The target is a DUF4123 domain-containing protein from Xanthomonadaceae.

Target sequence: MHRYVLVDCAVRRDAANTLRFYAEDLPHRSLFLGRPEQAHADAGPWLVQVDTTTTLHGWLNALDGTCVPCVSYLASPLAFEPVFAHLQSMLAMALPDGSSALLRFYDPRVMQRLRHVLSAAQLDGLTSPFTEWHTCLGRLTNAH

Starting antibody Fv, numbered sequentially along each chain: VH: QITLKESGPTLVKPTQTLTLTCTFSGFSKKTKSIFLSWIRQPPGKALEWLASIGDSASVEYNPSLKSRLTVTKDTSKNQVVLTMTNMDPVDTATYYCARPRGRSKTYWGQGTLVTVSS VL: DIQMTQSPSSLSTSVGDRVTITCRASQDSDGGVAWYQQKPGKAPKLLIYDTTKIASGVASRFSGSGSGTDFTFTISSLQPEDVATYFCQQEFNFKFTFGQGTKLEIK

Here is the predicted structure of the unmutated complex.
Amino acid sequence: MHRYVLVDCAVRRDAANTLRFYAEDLPHRSLFLGRPEQAHADAGPWLVQVDTTTTLHGWLNALDGTCVPCVSYLASPLAFEPVFAHLQSMLAMALPDGSSALLRFYDPRVMQRLRHVLSAAQLDGLTSPFTEWHTCLGRLTNAH
Amino acid sequence: QITLKESGPTLVKPTQTLTLTCTFSGFSKKTKSIFLSWIRQPPGKALEWLASIGDSASVEYNPSLKSRLTVTKDTSKNQVVLTMTNMDPVDTATYYCARPRGRSKTYWGQGTLVTVSS
Amino acid sequence: DIQMTQSPSSLSTSVGDRVTITCRASQDSDGGVAWYQQKPGKAPKLLIYDTTKIASGVASRFSGSGSGTDFTFTISSLQPEDVATYFCQQEFNFKFTFGQGTKLEIK
Repeated sequence: MHRYVLVDCAVRRDAANTLRFYAEDLPHRSLFLGRPEQAHADAGPWLVQVDTTTTLHGWLNALDGTCVPCVSYLASPLAFEPVFAHLQSMLAMALPDGSSALLRFYDPRVMQRLRHVLSAAQLDGLTSPFTEWHTCLGRLTNAH
Repeated sequence: QITLKESGPTLVKPTQTLTLTCTFSGFSKKTKSIFLSWIRQPPGKALEWLASIGDSASVEYNPSLKSRLTVTKDTSKNQVVLTMTNMDPVDTATYYCARPRGRSKTYWGQGTLVTVSS
Repeated sequence: DIQMTQSPSSLSTSVGDRVTITCRASQDSDGGVAWYQQKPGKAPKLLIYDTTKIASGVASRFSGSGSGTDFTFTISSLQPEDVATYFCQQEFNFKFTFGQGTKLEIK
């Protein structure tokens, strides 16, 4: 079982730089890499594999304790590359009205609202690789 | 093997601007982010952090010295440059370039002694 | 910003004795602490990082512990070559703070 964090670096100007510093020896990548949004990667979502670390944990707690939630904690049996590919593929999800939009599941506030907007199949598709998905706003489970 | 080497003048007169260069090498081609810090130590005194420069050229400075410090990075030359204005005899110290690693070891250069006197 | 208060400022003890040095951070950053050894005229040598991890090539008699704001560095059995100044260092949010150091001597 591997553990990951998904960090919305839009919440603070220096977040992506600090994330790269703490995650230097961990697998980490911007979900915007290779996409039209790449120029804004420092203000976008980053995936980090965090099987064990105390230094990153302290910074994430301080960051997430601001007035804007920004950290999602994930667990999956899948390795970094499959998890990254899955999350990246979900950024441009078709909505029920047929339009395609940037799906901002990496923002904890948006993710909480998505439970009420996405179909059960869409939510399952987004969350199926993960045994855990939680934020400071609560756990997001398919246990229903 | 990671190496860091500080270079620049060893003697500076009061009011002059100090410019030091840290040349770094031995990094794995897999290393995507190279973070460097400047730290000094006056003779017989504690270490003092001056600045840290990150991957996006964003710099954090020691607040008590911020108005006097500028740090830039030239990745094409594997160099980080420290500029410190209005030098005073109290700024006499050994200046170190260091590579901090958030969860891991910090690597230190050998340091260079800078003496500020008339 | 975080401040590190280190104690004692100096310590004189005998070969074979257990040595304990402490650092207190001014706030709990949930971050790790590093411990360094410095001999005159030399750059600092890293002994302990991330509070408890012993750096490569460092003798097993050196250890670190602690959490929150209180951190401890220990030499289990002092050796003559351990005469040096020891100091702690914490990093939080890309900023660094050093303890003032403990001068260790053998008597």

All structures here are generated by a model, and the effects on binding are predicted from them, not measured.

## Candidate 1

The heavy-chain replacements Phe35Leu/Asp55Ser/Arg101Lys enter a starting design that has no reliable placement on the target, and so no assignable contacts. In the prediction, the mutant looks like a step backward. It also lacks a settled pose, and the starting sequence remains the working design.

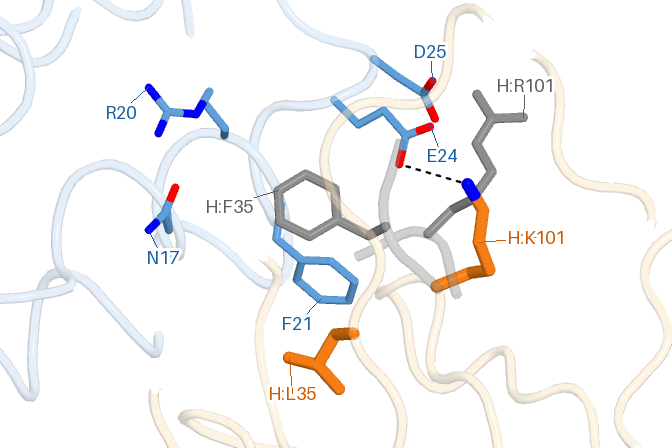
Heavy-chain Arg101Lys/Phe35Leu, with old side chains in gray, new ones in orange, and target Asn17, Arg20, Phe21, Glu24 and Asp25 in blue. These views use one predicted model apiece and draw its polar contacts as dashes; the discussion ignores those that don't recur across predictions.

## Candidate 2

Given heavy-chain Arg101Met/Gly102Tyr and the light-chain charge reversal Asp50Lys, the variant is expected to fall short of the working design in binding. No dependable interface emerges to explain why, and the set is dropped.

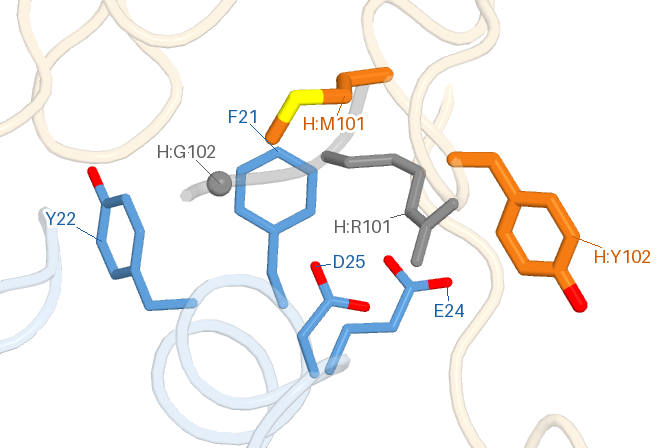
Heavy-chain Arg101Met/Gly102Tyr with target Phe21, Tyr22, Glu24 and Asp25.

## Candidate 3

Heavy-chain Ser33Leu/Ser58Asp/Ser104Thr replaces a serine in each of that chain's binding loops. In silico, affinity declines relative to the working design. The pose is still uncertain, and the serines stay.

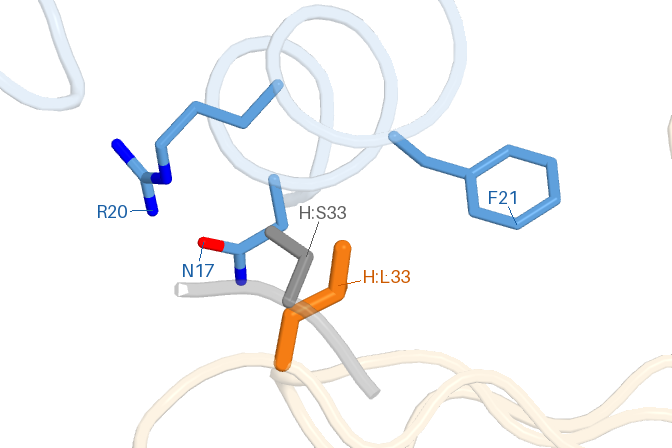
Heavy-chain Ser33Leu with target Asn17, Arg20 and Phe21, the old binder overlaid on the new pose.

## Candidate 4

Heavy-chain Ser33Asp/Glu60Tyr/Arg103Thr and light-chain Glu91Trp redistribute charge and add two aromatic side chains. As modelled, the mutant looks like a setback. It finds no definite pose and is set aside.

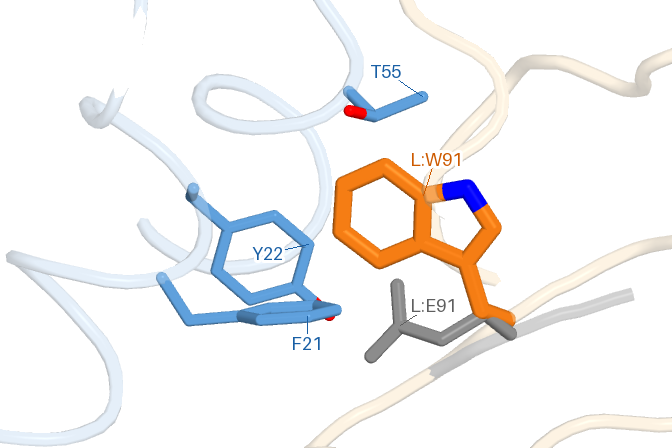
Light-chain Glu91Trp with target Phe21, Tyr22 and Thr55.

## Candidate 5

With the bulky heavy-chain replacements Thr31Ile/Ser33Tyr/Arg103Trp, the variant is expected to bind less well than the working design. The added hydrophobic surface does not settle the pose, and nothing is kept.

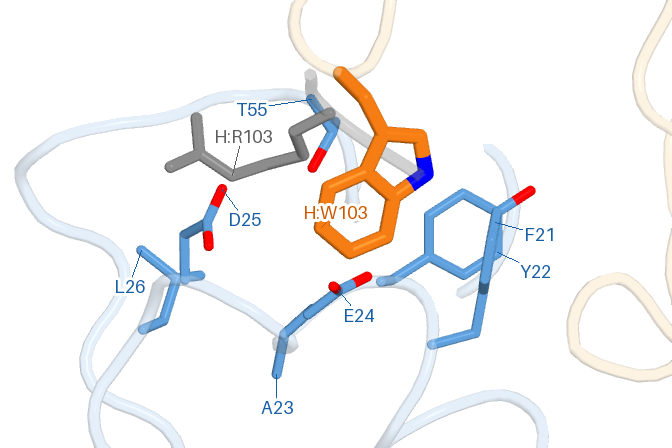
Heavy-chain Arg103Trp with target Phe21 through Leu26 and Thr55.

## Candidate 6

Heavy-chain Lys32Ile/Ser58Asn and light-chain Asp30Tyr remove two charges from the still unplaced antibody. Computed affinity improves, and this becomes the working design.

A defined interface now appears. Light-chain Tyr30 rests against target His57 and Gly58 and hydrogen-bonds to Asn61, while heavy-chain Asn58 hydrogen-bonds to target Asp14. Heavy-chain Ile32 has no consistent partner. Glycine leaves a helix surface open to a flat ring, so the tyrosine is a plausible anchor, although its effect is not isolated.

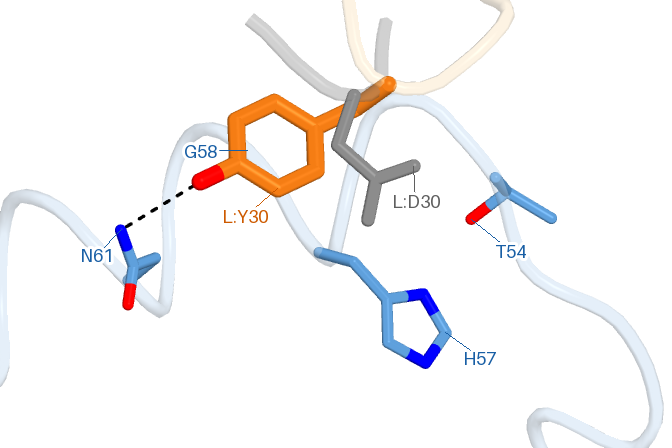
Light-chain Asp30Tyr with target Thr54, His57, Gly58 and Asn61, the old binder overlaid on the new pose.

## Candidate 7

Heavy-chain Ala57Val/Ser104Lys accompanies light-chain Phe96Leu. Of the old residues, only the serine engages the target, through a hydrogen bond to Asp25. The mutant looks like an improvement in predicted binding and is carried forward.

Heavy-chain Val57 meets target Asp14, while the other two new residues make no lasting contact. Heavy-chain Asn58 shifts its hydrogen bond to target Thr18, and heavy-chain Asp55 comes close to the like-charged target Asp14. The valine's extra packing may help, but these shifts obscure the cause.

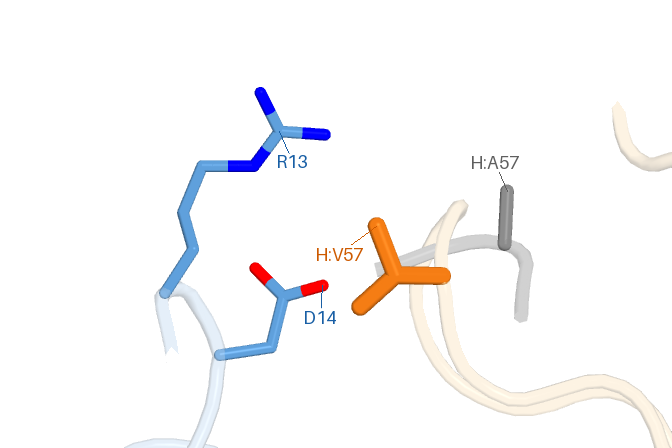
Heavy-chain Ala57Val with target Arg13 and Asp14, the old binder overlaid on the new pose.

## Candidate 8

The replacements are heavy-chain Ser33Ala/Phe35Leu/Gly54Leu and light-chain Asn93Leu. Beforehand, the serine touches target Phe21, the phenylalanine Thr18 and Phe21, and the asparagine Ala62; the glycine has no steady partner. The variant is expected to surpass the working design in binding, and succeeds it.

Heavy-chain Ala33, Leu35 and Leu54 now gather around target Phe21. The alanine also reaches target Asn17 and Arg20, and heavy-chain Ile32 settles against that arginine. Light-chain Leu93 contacts target Trp59 and Ala62, with a backbone hydrogen bond to Tyr22. Fuller burial of the target's aromatic rings by aliphatic side chains probably contributes.

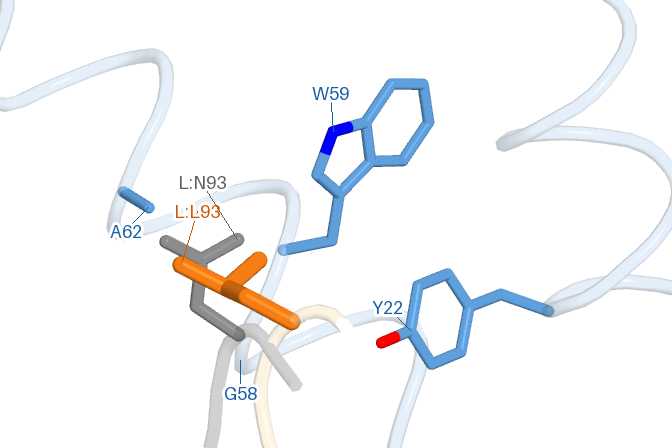
Light-chain Asn93Leu with target Tyr22, Gly58, Trp59 and Ala62.

## Candidate 9

Heavy-chain Ile32Glu changes the residue against target Arg20, and light-chain Tyr30Asn/Leu93Ile changes those covering the target helix from His57 to Ala62. In silico, affinity declines, and the working design stands.

Heavy-chain Glu32 lies near the like charge of target Glu24. Light-chain Asn30 only grazes the surface, and light-chain Ile93 keeps the backbone hydrogen bond but loses target Trp59 and Ala62. Repulsion and thinner packing are both likely costs.

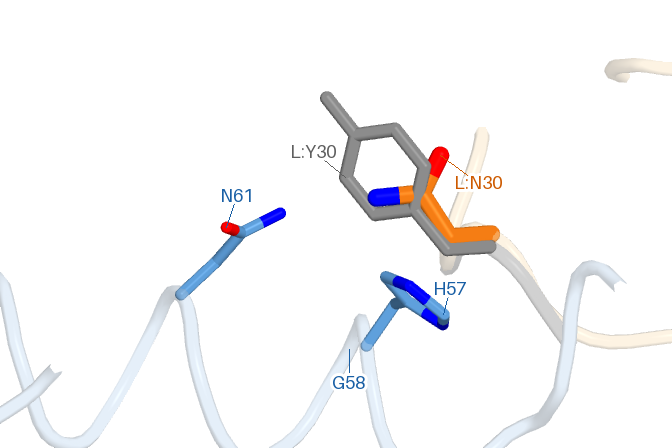
Light-chain Tyr30Asn with target His57, Gly58 and Asn61.

## Candidate 10

In heavy-chain Leu35Ile/Asp55Tyr/Arg103Asn, the outgoing leucine touches target Phe21, the aspartate hydrogen-bonds to Asn17 near Asp14, and the arginine forms salt bridges with Glu24 and Asp25. The prediction looks like a large step backward, and the set is discarded.

Heavy-chain Asn103 offers the two acids only neutral hydrogen bonds. Heavy-chain Ile35 still touches target Phe21, and heavy-chain Tyr55 lies on target Asn17 and Thr18, but heavy-chain Ala33 and Leu54 lose the Phe21 ring. Weaker charge pairing and a disturbed hydrophobic cluster may share the blame.

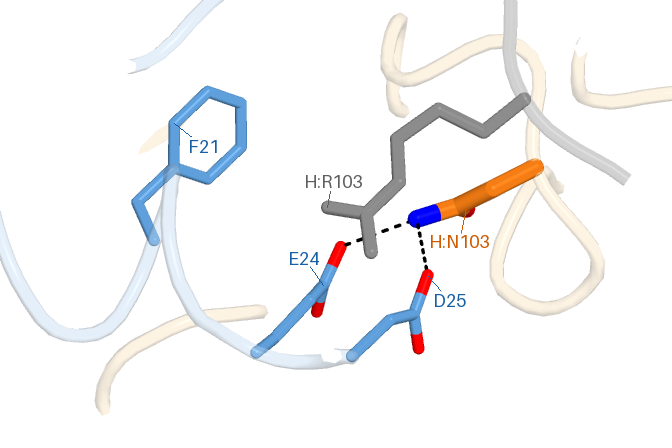
Heavy-chain Arg103Asn with target Phe21, Glu24 and Asp25.

## Candidate 11

Heavy-chain Asp55Arg/Asn58His/Arg103Lys alters the same aspartate and arginine, plus an asparagine that skims target Asp14 and Thr18. The variant is expected to fall far short of the working design in binding and is not kept.

Heavy-chain Arg55 trades one like-charge neighbour for another, target Arg20, while heavy-chain His58 scarcely reaches target Asp14. Heavy-chain Lys103 touches target Asp25 without either salt bridge, suggesting that positive charge alone does not reproduce arginine's broad hydrogen-bonding group.

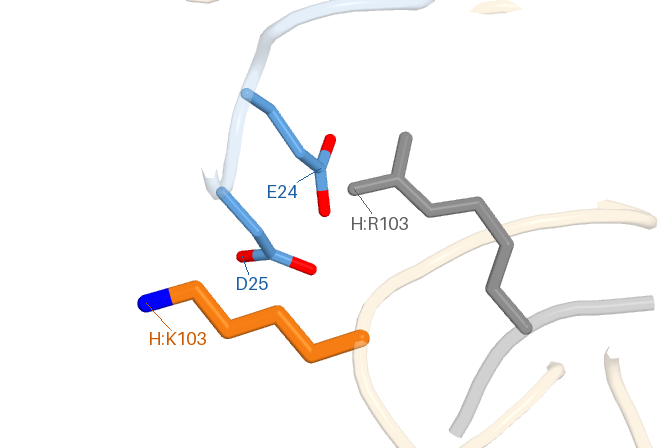
Heavy-chain Arg103Lys with target Glu24 and Asp25, the old binder overlaid on the new pose.

## Candidate 12

Heavy-chain Leu54Ile/Asp55Tyr/Arg101Tyr replaces residues that together contact target Asn17, Phe21, Tyr22 and Thr55, and light-chain Tyr30Asp removes the ring on target His57, Gly58 and Asn61. Computed affinity drops steeply, leaving the working design unchanged. The antibody can no longer be placed reliably, perhaps because both chains' footholds change at once.

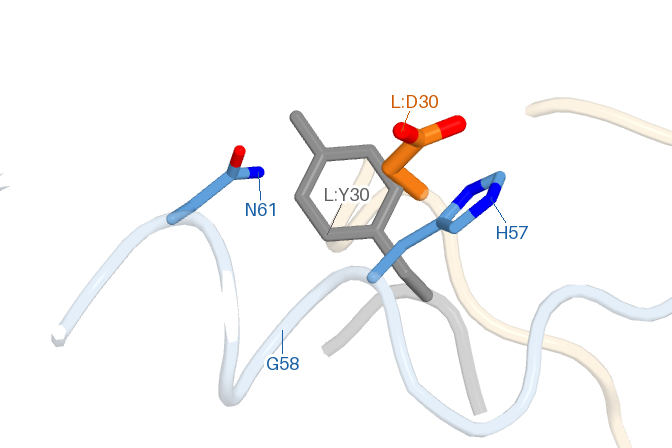
Light-chain Tyr30Asp with target His57, Gly58 and Asn61.

## Candidate 13

In heavy-chain Leu36Asp/Asp55Ser/Val59Lys, only the outgoing aspartate contacts the target, bonding to Asn17 while lying near Asp14. As modelled, the mutant looks like an improvement, and it becomes the working design.

Heavy-chain Ser55 and Asn58 both hydrogen-bond to target Asp14, while heavy-chain Asp36 and Lys59 make no regular contact. A small neutral donor probably relieves repulsion without the bulk of tyrosine or arginine. The gain comes despite two lost salt bridges, from heavy-chain Arg99 and Arg103 to target Glu24 and Asp25 respectively.

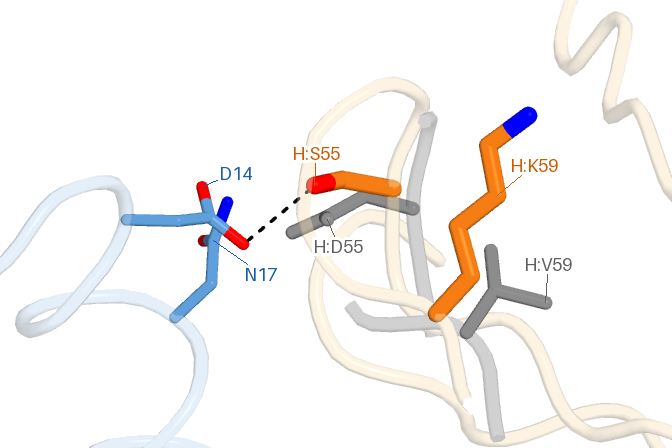
Heavy-chain Asp55Ser/Val59Lys with target Asp14 and Asn17.

## Candidate 14

Heavy-chain Arg103Tyr joins light-chain Tyr30Asp/Phe94Tyr. The old arginine now only brushes target Glu24, the tyrosine contacts Thr53, His57, Gly58 and Asn61, and the phenylalanine lies against Thr18, Phe21 and Tyr22. The variant is expected to bind much less well than the working design and is dropped.

Light-chain Asp30 retains only target His57. Light-chain Tyr94 hydrogen-bonds to target Thr18 but leaves both aromatic rings, and heavy-chain Tyr103 finds no stable partner. The new polar contacts seem a poor exchange for broad packing.

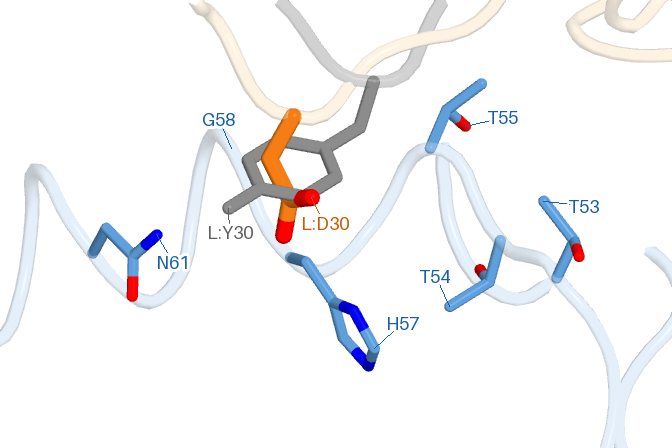
Light-chain Tyr30Asp with target Thr53, His57, Gly58 and Asn61.

## Candidate 15

Heavy-chain Val57His comes with light-chain Tyr30Leu/Glu91Val. The old valine touches target Arg13 and Asp14, the tyrosine holds its patch around Gly58, and the glutamate hydrogen-bonds to Tyr22. In silico, affinity declines sharply, so the working design stays.

Heavy-chain His57 bonds to target Arg13 but leaves Asp14. Light-chain Leu30 gains a backbone hydrogen bond with target Thr55 but loses Gly58 and Asn61, and light-chain Val91 loses target Tyr22. Neither aliphatic side chain can make its predecessor's hydrogen bond, which may explain part of the loss.

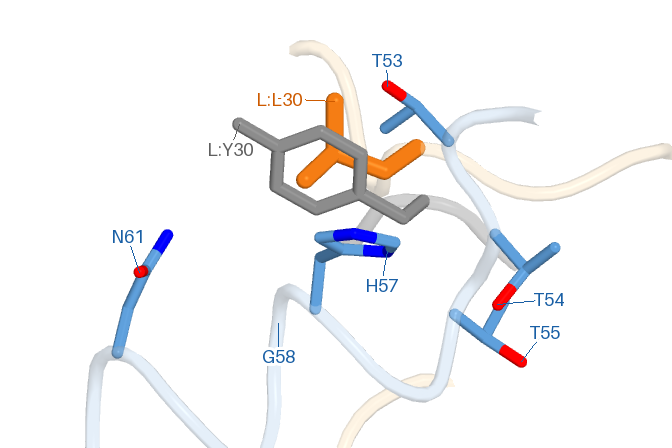
Light-chain Tyr30Leu with target Thr53, Thr55, His57, Gly58 and Asn61.

## Candidate 16

In heavy-chain Lys29Arg/Pro100Arg/Arg101Lys, only the outgoing arginine has steady contacts, lying on target Phe21 and Tyr22 and bonding to Thr55. The mutant looks like a gain in predicted binding and is adopted.

Heavy-chain Arg100 now lies against target Phe21, heavy-chain Lys101 meets target Glu24, and heavy-chain Arg29 has no lasting contact. Heavy-chain Arg103 regains its salt bridge with target Asp25 and reaches Thr54. The loop may thus match the acidic patch better while still covering the ring.

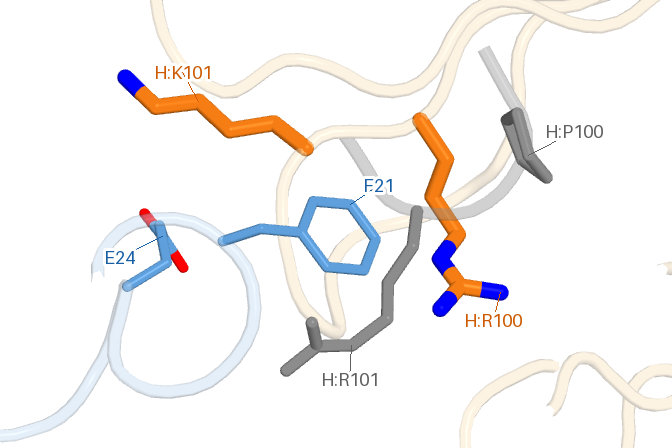
Heavy-chain Arg101Lys/Pro100Arg with target Phe21 and Glu24, the old binder overlaid on the new pose.

## What the target wants

Candidate 16 is the best design overall and is predicted to bind far better than the start. It carries the replacements of candidates 6, 7, 8, 13 and 16.

Final sequence: VH: QITLKESGPTLVKPTQTLTLTCTFSGFSRKTIAILDSWIRQPPGKALEWLASILSSVNKEYNPSLKSRLTVTKDTSKNQVVLTMTNMDPVDTATYYCARRKGRKKTYWGQGTLVTVSS VL: DIQMTQSPSSLSTSVGDRVTITCRASQDSYGGVAWYQQKPGKAPKLLIYDTTKIASGVASRFSGSGSGTDFTFTISSLQPEDVATYFCQQEFLFKLTFGQGTKLEIK

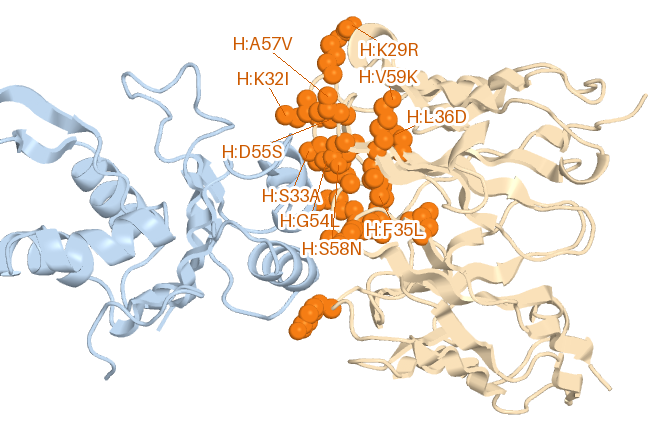
The final complex, with the target pale blue, the binder pale orange and side chains that differ from the start as orange spheres.

The predictions favor nonpolar cover for target Phe21, supplied by heavy-chain Ala33, Leu35 and Leu54 and light-chain Phe94. On the target helix bearing Gly58, Trp59 and Asn61, they favor a hydrogen-bonding aromatic, light-chain Tyr30, together with the aliphatic light-chain Leu93. Light-chain Glu91 provides a polar partner for target Tyr22.

The target's acids appear to need different partners. Asp14 suits the small neutral donors heavy-chain Ser55 and Asn58, flanked by heavy-chain Val57. Target Glu24 and Asp25 suit a basic loop, and in the final model they form salt bridges with heavy-chain Lys104 and Arg103 respectively.

The predictions disfavor sets that remove light-chain Tyr30 or heavy-chain Arg103, put bulk at heavy-chain position 55, or put an acid at heavy-chain position 32. These are inferences from grouped replacements, and context matters: the three replacements that lower predicted binding together in candidate 1 all appear in the final design.